Fitting an antibody to an acidic patch on a Streptomyces protein

A protein surface rich in aspartate and glutamate is a demanding place to bind. Its carboxylates are comfortable in water, and a binder that covers them has to make up for the water it displaces. The site here, on a peptidoglycan-binding domain-containing protein from Streptomyces, spreads such charges across loops and helices, mixed with amides and a few nonpolar side chains.

The target sequence is: GSPSPSVSPSPGRSATSAGASTGSSAAGANEADDSRLVVPKTLRVGDDDPEVTELQLRLRQLGIYTGDIDQNFDDQVEQAVIVYQNTRGITKDKEEPGVYGLVTRQRLETETKEP

The starting binder is an antibody Fv, made of VH and VL: VH: DVQLQESGPSLVKPSQTLSLTCSVTGDSISSIRWSWIRKFPGNRLEYMGYVGSKGKTNYNPSLKSRISITRDTSKNQYYLDLNSVTTEDTATYYCANYGMYYWGQGTLVTVSA VL: DIVLTQSPATLSVTPGNSVSLSCRASQSVSLPLHWYQQKSHESPRLLIKAVTYRMSGIPSRFSGSGSGTDFTLSINSVETEDFGMYFCQQSFSSTRTFGGGTKLEIK

The two are predicted to dock like this:
């Protein structure tokens, strides 16, 4: 078969920096062995990942997501993330629409209960 | 760095099954969903469906009785089977990830006696 | 299914001029309206996500706008590399659909 071109980043890429470092000094947040130092993944449309379940549940708490809790980041989850970002003023220069990255995660986790 | 490549026959007879393979390199297919899209003569695009984790599928209702999308994570490949084809299934077939950021090169499949 | 109607079907333009491509949906779609470019002998390429978000590497002469049922892709000062097909695509409903496309060609 012929080779296929690929020009876009891989889906499911996780955030590599600690969100606590925005606007603050967070040198200790990058230490690898502390179980309190969680490096959360960036989640996006197409991901099938256990962390999507938590996202779905948190968006359900806000009434923004009404689909299945099935760990699948489908179009409905992406639309819910976009709606959340828009209603919280998370603009496209802060985070890509529909991508659950560190900025969006920190805001969502602040206003929802851990499921 | 993700790359997708379609392979399979370029000619299929009416009433047969059209079978294509998408080989994925640069990432594992196991944790994300993967799509098939086709482009008809005249430039009309049709989203055909996807396969995801645990083999979960979703198909365009217009194809639901004829389409099957499956995967083999040990080969990092996923597959399209379209049953009972007619000349109206002649199209360029693309594999792509679910977000449609990454596309294969496309493969023209002609359905002709 | 949500039908996306693109107009015009063909748009002839002299490089340097600006154009607008229309996509009209048969029912309201919210934010998951996207634009793809397909040049000759290439696969489709995502240009603009979610009405207005220009993907990385896409020139700033491309912009998107619209809401509800009416969406526009604008190309300011068309360059020769821009000729090809443009498709809108919605992911609002359970079945993804594409518009019929606009062919952008040299005048």
């Amino acid at each position: 078969g012929s080779p296929s071109p690929s020009v876009s980043p891989s889906p499911g890429r996780s955030a590599t920096s600690a969100g606590a470092s925005t606007g603050s000094s967070a040198a200790g947040a990058n230490e690898a062995d502390d179980s309190r130092l969680v490096v959360p993944k960036t989640l996006r449309v197409g991901d099938d990942d256990p962390e999507v379940t938590e996202l779905q549940l948190r968006l359900r708490q806000l009434g923004i997501y009404t689909g299945d809790i099935d760990q699948n980041f489908d179009d409905q989850v992406e639309q819910a993330v976009i709606v959340y970002q828009n209603t919280r003023g998370i603009t496209k220069d802060k985070e890509e629409p529909g991508v659950y990255g560190l900025v969006t995660r920190q805001r969502l986790e602040t206003e929802t209960k851990e499921p | 760095d993700v790359q997708l490549q379609e392979s399979g026959p370029s000619l299929v007879k009416p009433s047969q099954t059209l079978s294509l393979t998408c080989s994925v390199t640069g990432d594992s297919i196991s944790s994300i969903r993967w799509s098939w899209i086709r482009k008809f003569p005249g430039n009309r695009l049709e989203y055909m469906g996807y396969v995801g984790s645990k083999g979960k599928t979703n198909y365009n209702p217009s194809l639901k009785s004829r389409i099957s999308i499956t995967r083999d994570t040990s080969k990092n490949q996923y597959y399209l089977d379209l049953n009972s084809v007619t000349t109206e299934d002649t199209a360029t077939y693309y594999c792509a990830n679910y977000g449609m950021y990454y596309w294969g090169q496309g493969t023209l499949v002609t359905v002709s006696a | 299914d949500i039908v996306l109607t693109q107009s015009p079907a063909t748009l002839s333009v002299t490089p340097g001029n600006s154009v607008s491509l229309s996509c009209r949906a048969s029912q309201s779609v919210s934010l998951p309206l996207h634009w793809y470019q397909q040049k000759s002998h290439e696969s489709p390429r995502l240009l603009i996500k979610a009405v207005t978000y220009r993907m990385s590497g896409i020139p700033s002469r491309f912009s998107g706008s619209g809401s509800g049922t009416d969406f526009t892709l604008s190309i300011n000062s068309v360059e020769t590399e821009d000729f090809g097909m443009y498709f809108c695509q919605q992911s609002f409903s359970s079945t993804r659909t594409f518009g019929g496309g606009t062919k952008l060609e040299i005048k």

Structures and the effects of substitutions all come from computational prediction, and none has been measured. Numbering runs sequentially along each chain and follows no antibody scheme. Binder residues carry VH or VL, and the rest belong to the target. Each design is built on and compared with the baseline, the best design up to that point.

Does VH S53G favour binding or disfavour it? Neither, the prediction suggests. VH Ser53, in CDR-H2, packs against Asp48 and hydrogen bonds to it. Glycine has no side chain to offer, but in a shifted pose it bonds to Asp48 through its backbone, which may compensate. A hydrogen bond from VH Tyr101 to Glu96 also disappears. The baseline stays as it is.

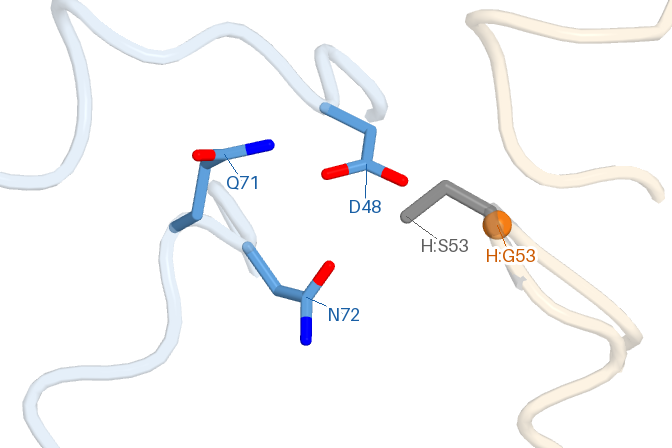
VH S53G near Asp48, Gln71 and Asn72, with the old side chain in gray, the new in orange and target residues in blue, as in all the close-ups. Each close-up shows one of several predicted models, with close polar atoms joined by dashes; the text follows the consensus of the predictions, so the two can differ.

Could VH R33I and VH G99L together weaken the interaction? Yes, they are predicted to weaken it greatly. VH Arg33, in CDR-H1, makes a backbone-to-backbone hydrogen bond with Gly46, bonds to the backbone of Phe73, and lies against Asn72 and Asp74. VH Gly99, in CDR-H3, only grazes Val45. The variant has no reliable pose. Branched side chains might fit poorly at either position, but we cannot tell which is responsible, and both are dropped.

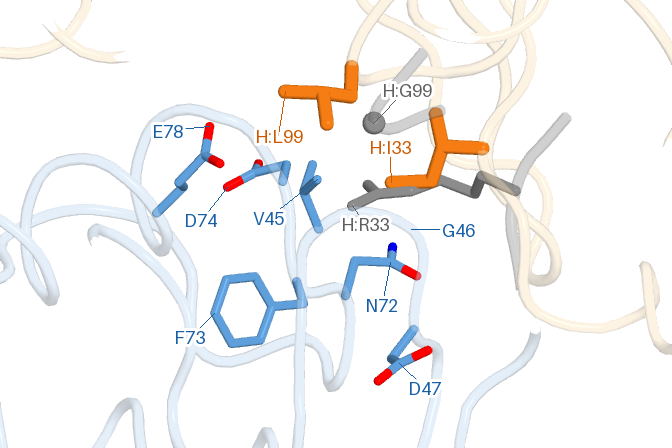
VH R33I and VH G99L with Val45, Gly46, Asn72, Phe73 and Asp74.

Does VL K49F reduce the binder's affinity? Yes, predicted affinity falls sharply. Although VL Lys49 is a framework residue, it forms salt bridges with Glu78 and Glu96 and a hydrogen bond to the backbone of Pro97. A phenyl ring can supply none of these, which probably explains why the complex can no longer be modelled with confidence.

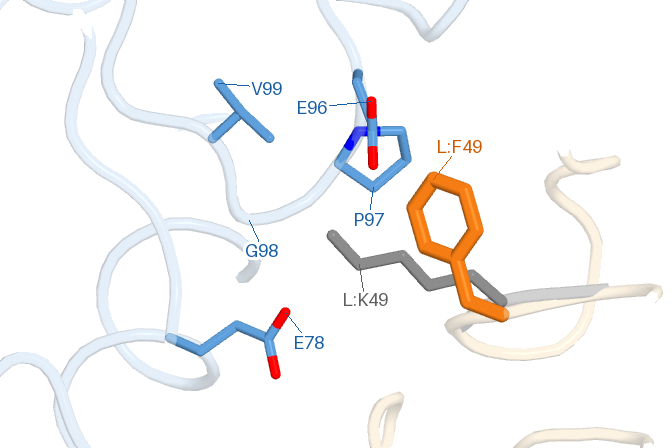
VL K49F laid onto the earlier pose, beside Glu78, Glu96 and Pro97.

Does a smaller residue there, VL K49V, help or hurt? It hurts badly in the prediction, again leaving the pose uncertain. Valine is much less bulky than phenylalanine, so crowding alone is an unlikely explanation. Both lack the positive amine that pairs with Glu78 and Glu96, and the baseline keeps its lysine.

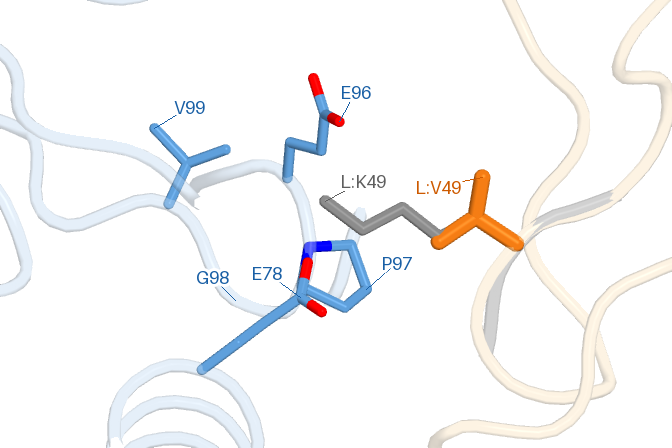
VL K49V laid onto the earlier pose, beside Glu78, Glu96 and Pro97.

Is binding favoured or disfavoured by VL R96N? It is strongly disfavoured in the model, and no dependable pose emerges. VL Arg96, in CDR-L3, makes a salt bridge with Asp75, a helix residue also contacted by VH Tyr98 and VL Ser91. Asparagine is polar but shorter and neutral, so it may leave this carboxylate covered without a countercharge. The arginine stays.

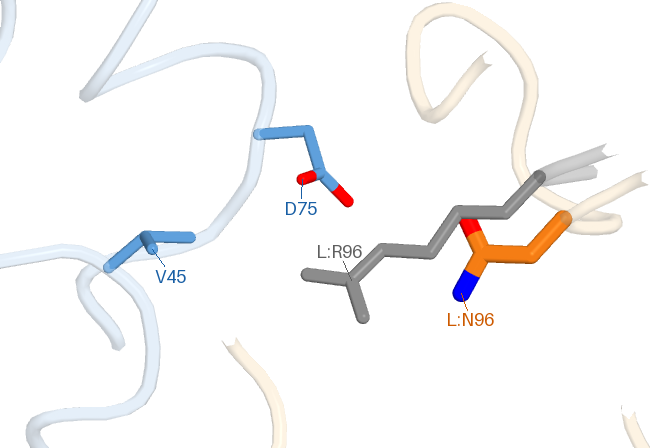
VL R96N with Val45 and Asp75.

Could VL Y53K weaken the interaction? Yes, the predicted weakening is severe. VL Tyr53, in CDR-L2, rests against Lys92, Glu96 and Pro97, and with lysine in its place the binder finds no convincing pose. A flat ring suits packing against proline and the carbon stretches of long side chains. Lysine gives up that surface and might repel Lys92, so being near a glutamate seems insufficient reason to add positive charge. The tyrosine is kept.

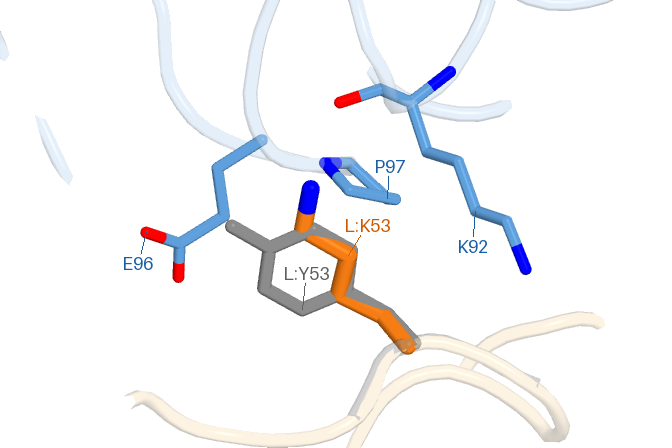
VL Y53K laid onto the earlier pose, with Lys92, Glu96 and Pro97.

Does VL L31F lower affinity? No, predicted affinity seems steady. VL Leu31, in CDR-L1, touches Ile82, and the larger phenylalanine extends along the helix to Val83 and Asn86 as well. However, the pose moves, VL Pro32 loses contact with Gln79, and the VH Tyr101 bond to Glu96 is lost. The gains and losses may cancel, and leucine remains.

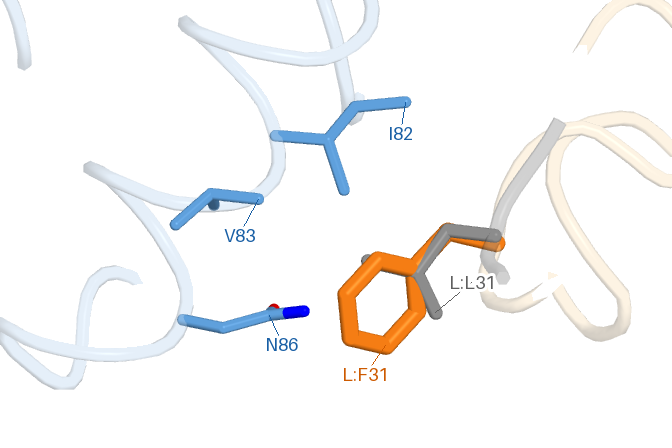
VL L31F with Ile82, Val83 and Asn86.

Does VH G99S help or hurt? Neither, by the prediction. Serine only brushes Val45, as glycine does, so there appears to be room for a small side chain but little for it to do. The pose shifts and VH Tyr101 again lets go of Glu96. The substitution is not carried forward.

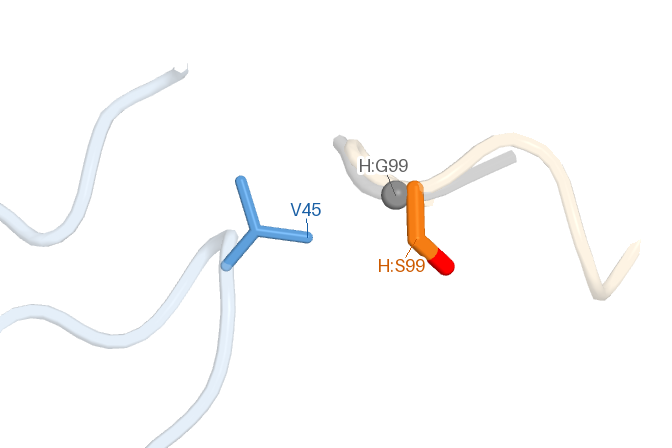
VH G99S beside Val45.

Does VH Y102M favour binding or disfavour it? Neither, it seems from the model. VH Tyr102, in CDR-H3, lies against Ser10, while methionine makes no consistent contact. That part of the target is rich in serine and proline and probably flexible, which could make it a poor anchor. The pose changes, once more without the VH Tyr101 bond to Glu96, and the baseline is unchanged.

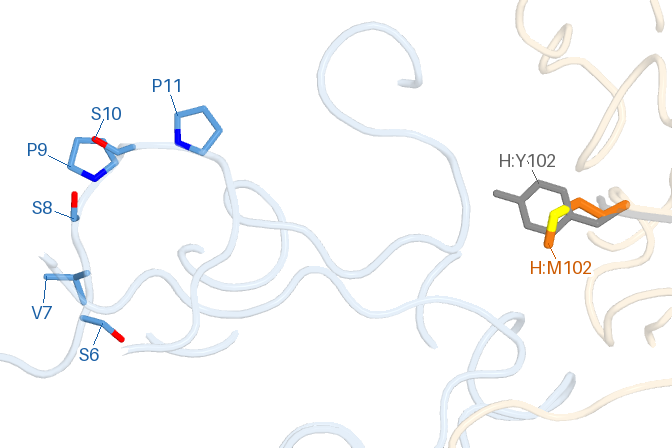
VH Y102M beside the target stretch from Ser6 to Pro11.

Could VH R33M weaken the interaction? That is unlikely, as it is predicted to strengthen it. Methionine keeps the backbone bond with Gly46 and loses arginine's bond to Phe73, but now packs against Gly46, Asn72, Phe73 and Asp74. The arginine has no salt bridge to give up, and a flexible, unbranched, neutral side chain may simply fit between these loops better.

As the binder resettles, VH Ser53 gains hydrogen bonds to Gln71 and Asn72, and VH Lys56 gains a salt bridge with Asp68. These may contribute too, while the VH Tyr101 bond to Glu96 is lost. This design becomes the baseline.

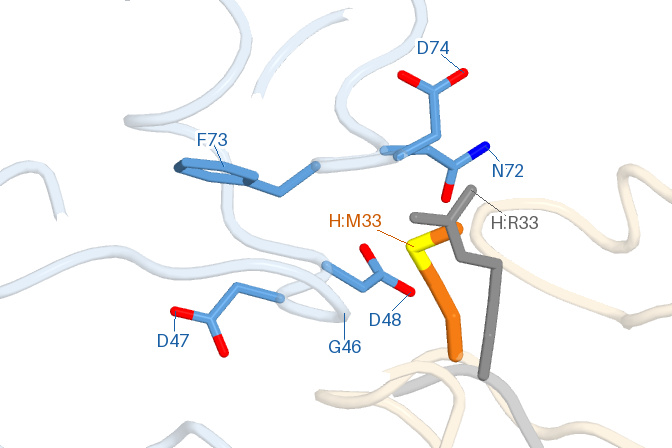
VH R33M with Gly46, Asn72, Phe73 and Asp74.

Do VH I32R and VH S53G together reduce affinity? No, predicted affinity increases. VH Ile32, in CDR-H1, makes only glancing contact with the loop from Gly46 to Asp48, whereas arginine forms a salt bridge with Asp47. VH Gly53 keeps the backbone bond to Asn72 but gives up serine's contacts with Asp48 and Gln71. VH Lys56 trades Asp68 for Asp74 and packs against Asn72, and VH Arg71 loses a salt bridge with Asp48. The new charge pair at Asp47 is a tempting explanation, but the arginine is never tested alone. Both substitutions enter the baseline.

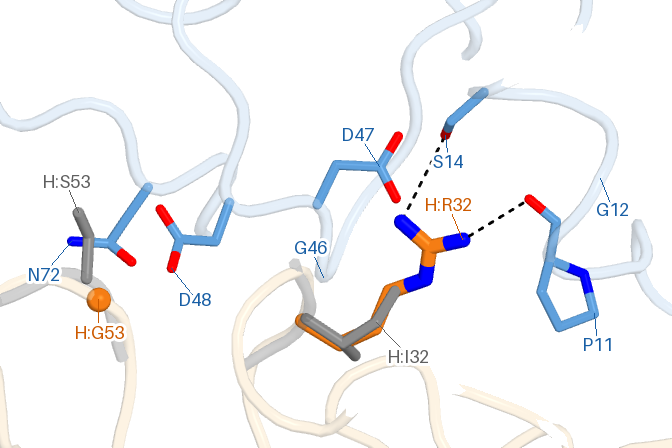
VH I32R and VH S53G with Gly46, Asp47, Asp48 and Asn72.

Does the reversal VH G53S, combined with VH Y101D, help or hurt? The prediction says neither. Serine regains its hydrogen bond to Asp48 and packs against Gln71, while VH Lys56 swings from Asp74 back to Asp68 in an altered pose. VH Tyr101, in CDR-H3, by now only skims Arg44, Val45 and Glu96, and aspartate merely grazes Arg13. Unless their effects cancel, neither substitution matters much, and neither is kept.

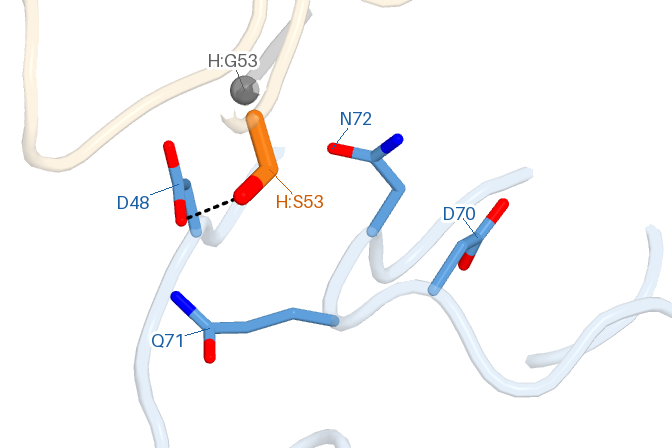
VH G53S with Asp48, Gln71 and Asn72.

Do VH R32G and VH Y101K favour binding or disfavour it? Again the model shows little difference. Glycine loses the salt bridge with Asp47, and VH Lys101 finds no lasting partner. The pose adjusts, bringing VH Lys54 against Gln71. These contacts do not readily explain the unchanged result, which cautions against treating the Asp47 bridge as essential. The baseline retains VH Arg32 and VH Tyr101.

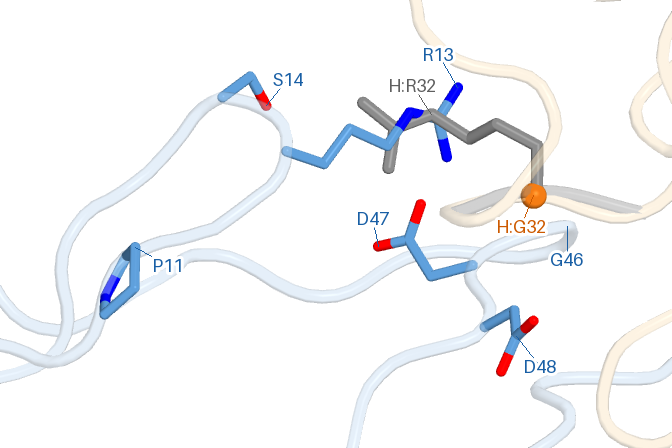
VH R32G with Arg13, Gly46, Asp47 and Asp48.

Could VL P32M weaken the interaction? Probably not, since the model expects it to strengthen it. VL Pro32, in CDR-L1, touches Gln79, and the longer methionine lies against both Glu78 and Gln79. Even these polar residues have methylene groups to pack against, and covering more of the helix may be the source of the gain. Replacing proline also frees the loop's backbone. The pose shifts and VL Ala50 leaves Pro97, and this design is the new baseline.

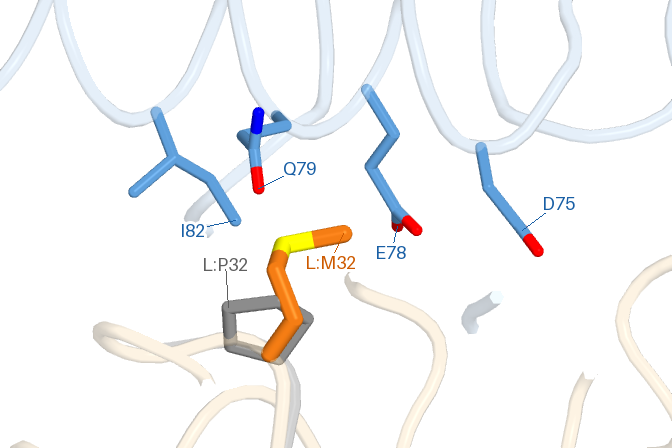
VL P32M with Asp75, Glu78, Gln79 and Ile82.

Does VL K49M reduce affinity? Yes, the predicted drop is large. Methionine resembles lysine in shape but has no charge. The salt bridges with Glu78 and Glu96 and the bond to Pro97 vanish, and in a displaced pose it sits against Gln79 and Ile82 instead. Together with the phenylalanine and valine results, this points to the charged amine as the feature that matters. The lysine stays.

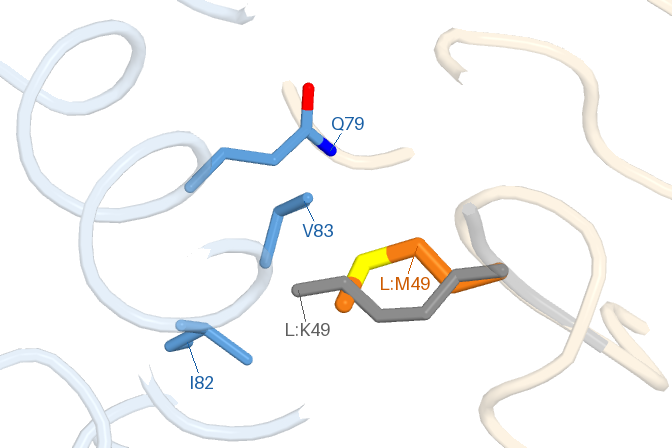
VL K49M near Gln79, Ile82 and Val83, with the old binder laid onto the new pose.

Does VL S91G help or hurt? Neither, as far as the prediction can tell. VL Ser91, in CDR-L3, packs against Asp75, which glycine hardly reaches. With a change of pose, VL Met32 picks up contact with Asp75, perhaps making good the loss. The baseline keeps serine.

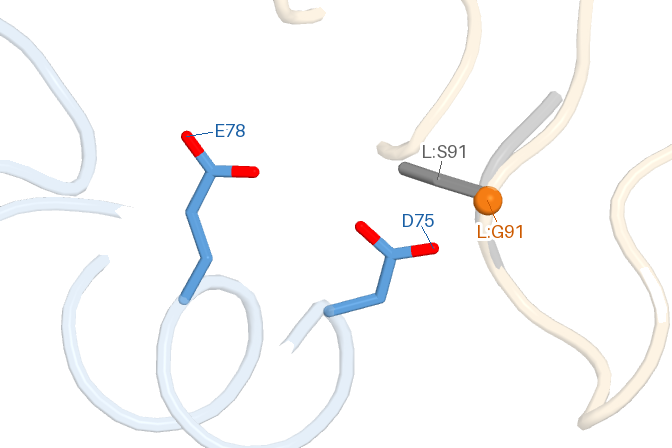
VL S91G with Asp75 and Glu78.

Do VH S31K and VH G99V favour binding or disfavour it? They are predicted to disfavour it. At VH position 31, in CDR-H1, lysine keeps serine's backbone-to-backbone bond with Asp48 but adds no salt bridge. Valine packs against Val45 more fully than glycine does. Yet across the interface, VL Lys49 loses its bridge to Glu96 and its bond to Pro97, and VL Tyr53 parts from Lys92. Those losses plausibly outweigh the new packing, though they cannot be assigned to either substitution. Both are left out.

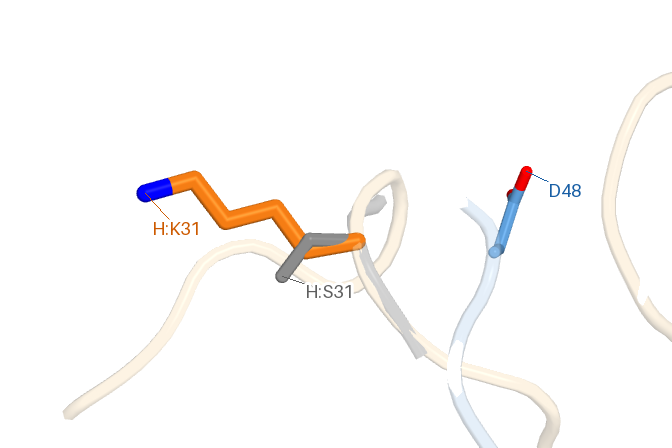
VH S31K beside Asp48.

The best design therefore carries VH I32R, VH R33M, VH S53G and VL P32M. It has a confidently modelled interface and is predicted to bind far better than the starting antibody.

Its sequence is: VH: DVQLQESGPSLVKPSQTLSLTCSVTGDSISSRMWSWIRKFPGNRLEYMGYVGGKGKTNYNPSLKSRISITRDTSKNQYYLDLNSVTTEDTATYYCANYGMYYWGQGTLVTVSA VL: DIVLTQSPATLSVTPGNSVSLSCRASQSVSLMLHWYQQKSHESPRLLIKAVTYRMSGIPSRFSGSGSGTDFTLSINSVETEDFGMYFCQQSFSSTRTFGGGTKLEIK

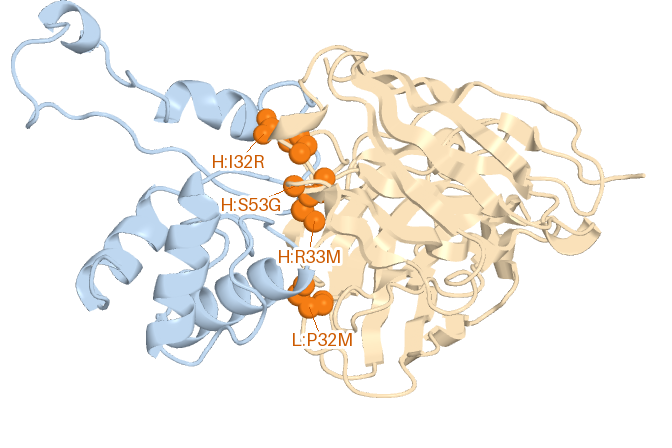
The whole final complex, with the target in pale blue, the binder in pale orange and side chains that differ from the start as orange spheres.

For this target, the predictions favour positive charge in specific places: lysine at VL 49 for Glu78 and Glu96, and arginine at VL 96 for Asp75. They also favour the tyrosine ring at VL 53 against Lys92, Glu96 and Pro97. Between these anchors and along the neighbouring loops, they reward flexible nonpolar packing, with methionine at VH 33 against Gly46 and Asn72 to Asp74, and at VL 32 against Glu78 and Gln79.

VH Tyr98 on Asp75, VH Lys56 on Asp70 and VL Phe92 on Gln79 persist from start to finish, though their importance is untested. VH Arg32 pairs with Asp47 but may be dispensable, and VH 53, 101 and 102 and VL 31 and 91 appear tolerant of the changes tried. The predictions argue against neutralising VL Lys49 or VL Arg96, and against adding lysine merely because an acid is nearby. With less certainty, they also discourage branched side chains at VH 99, which appear only in paired substitutions that fare worse.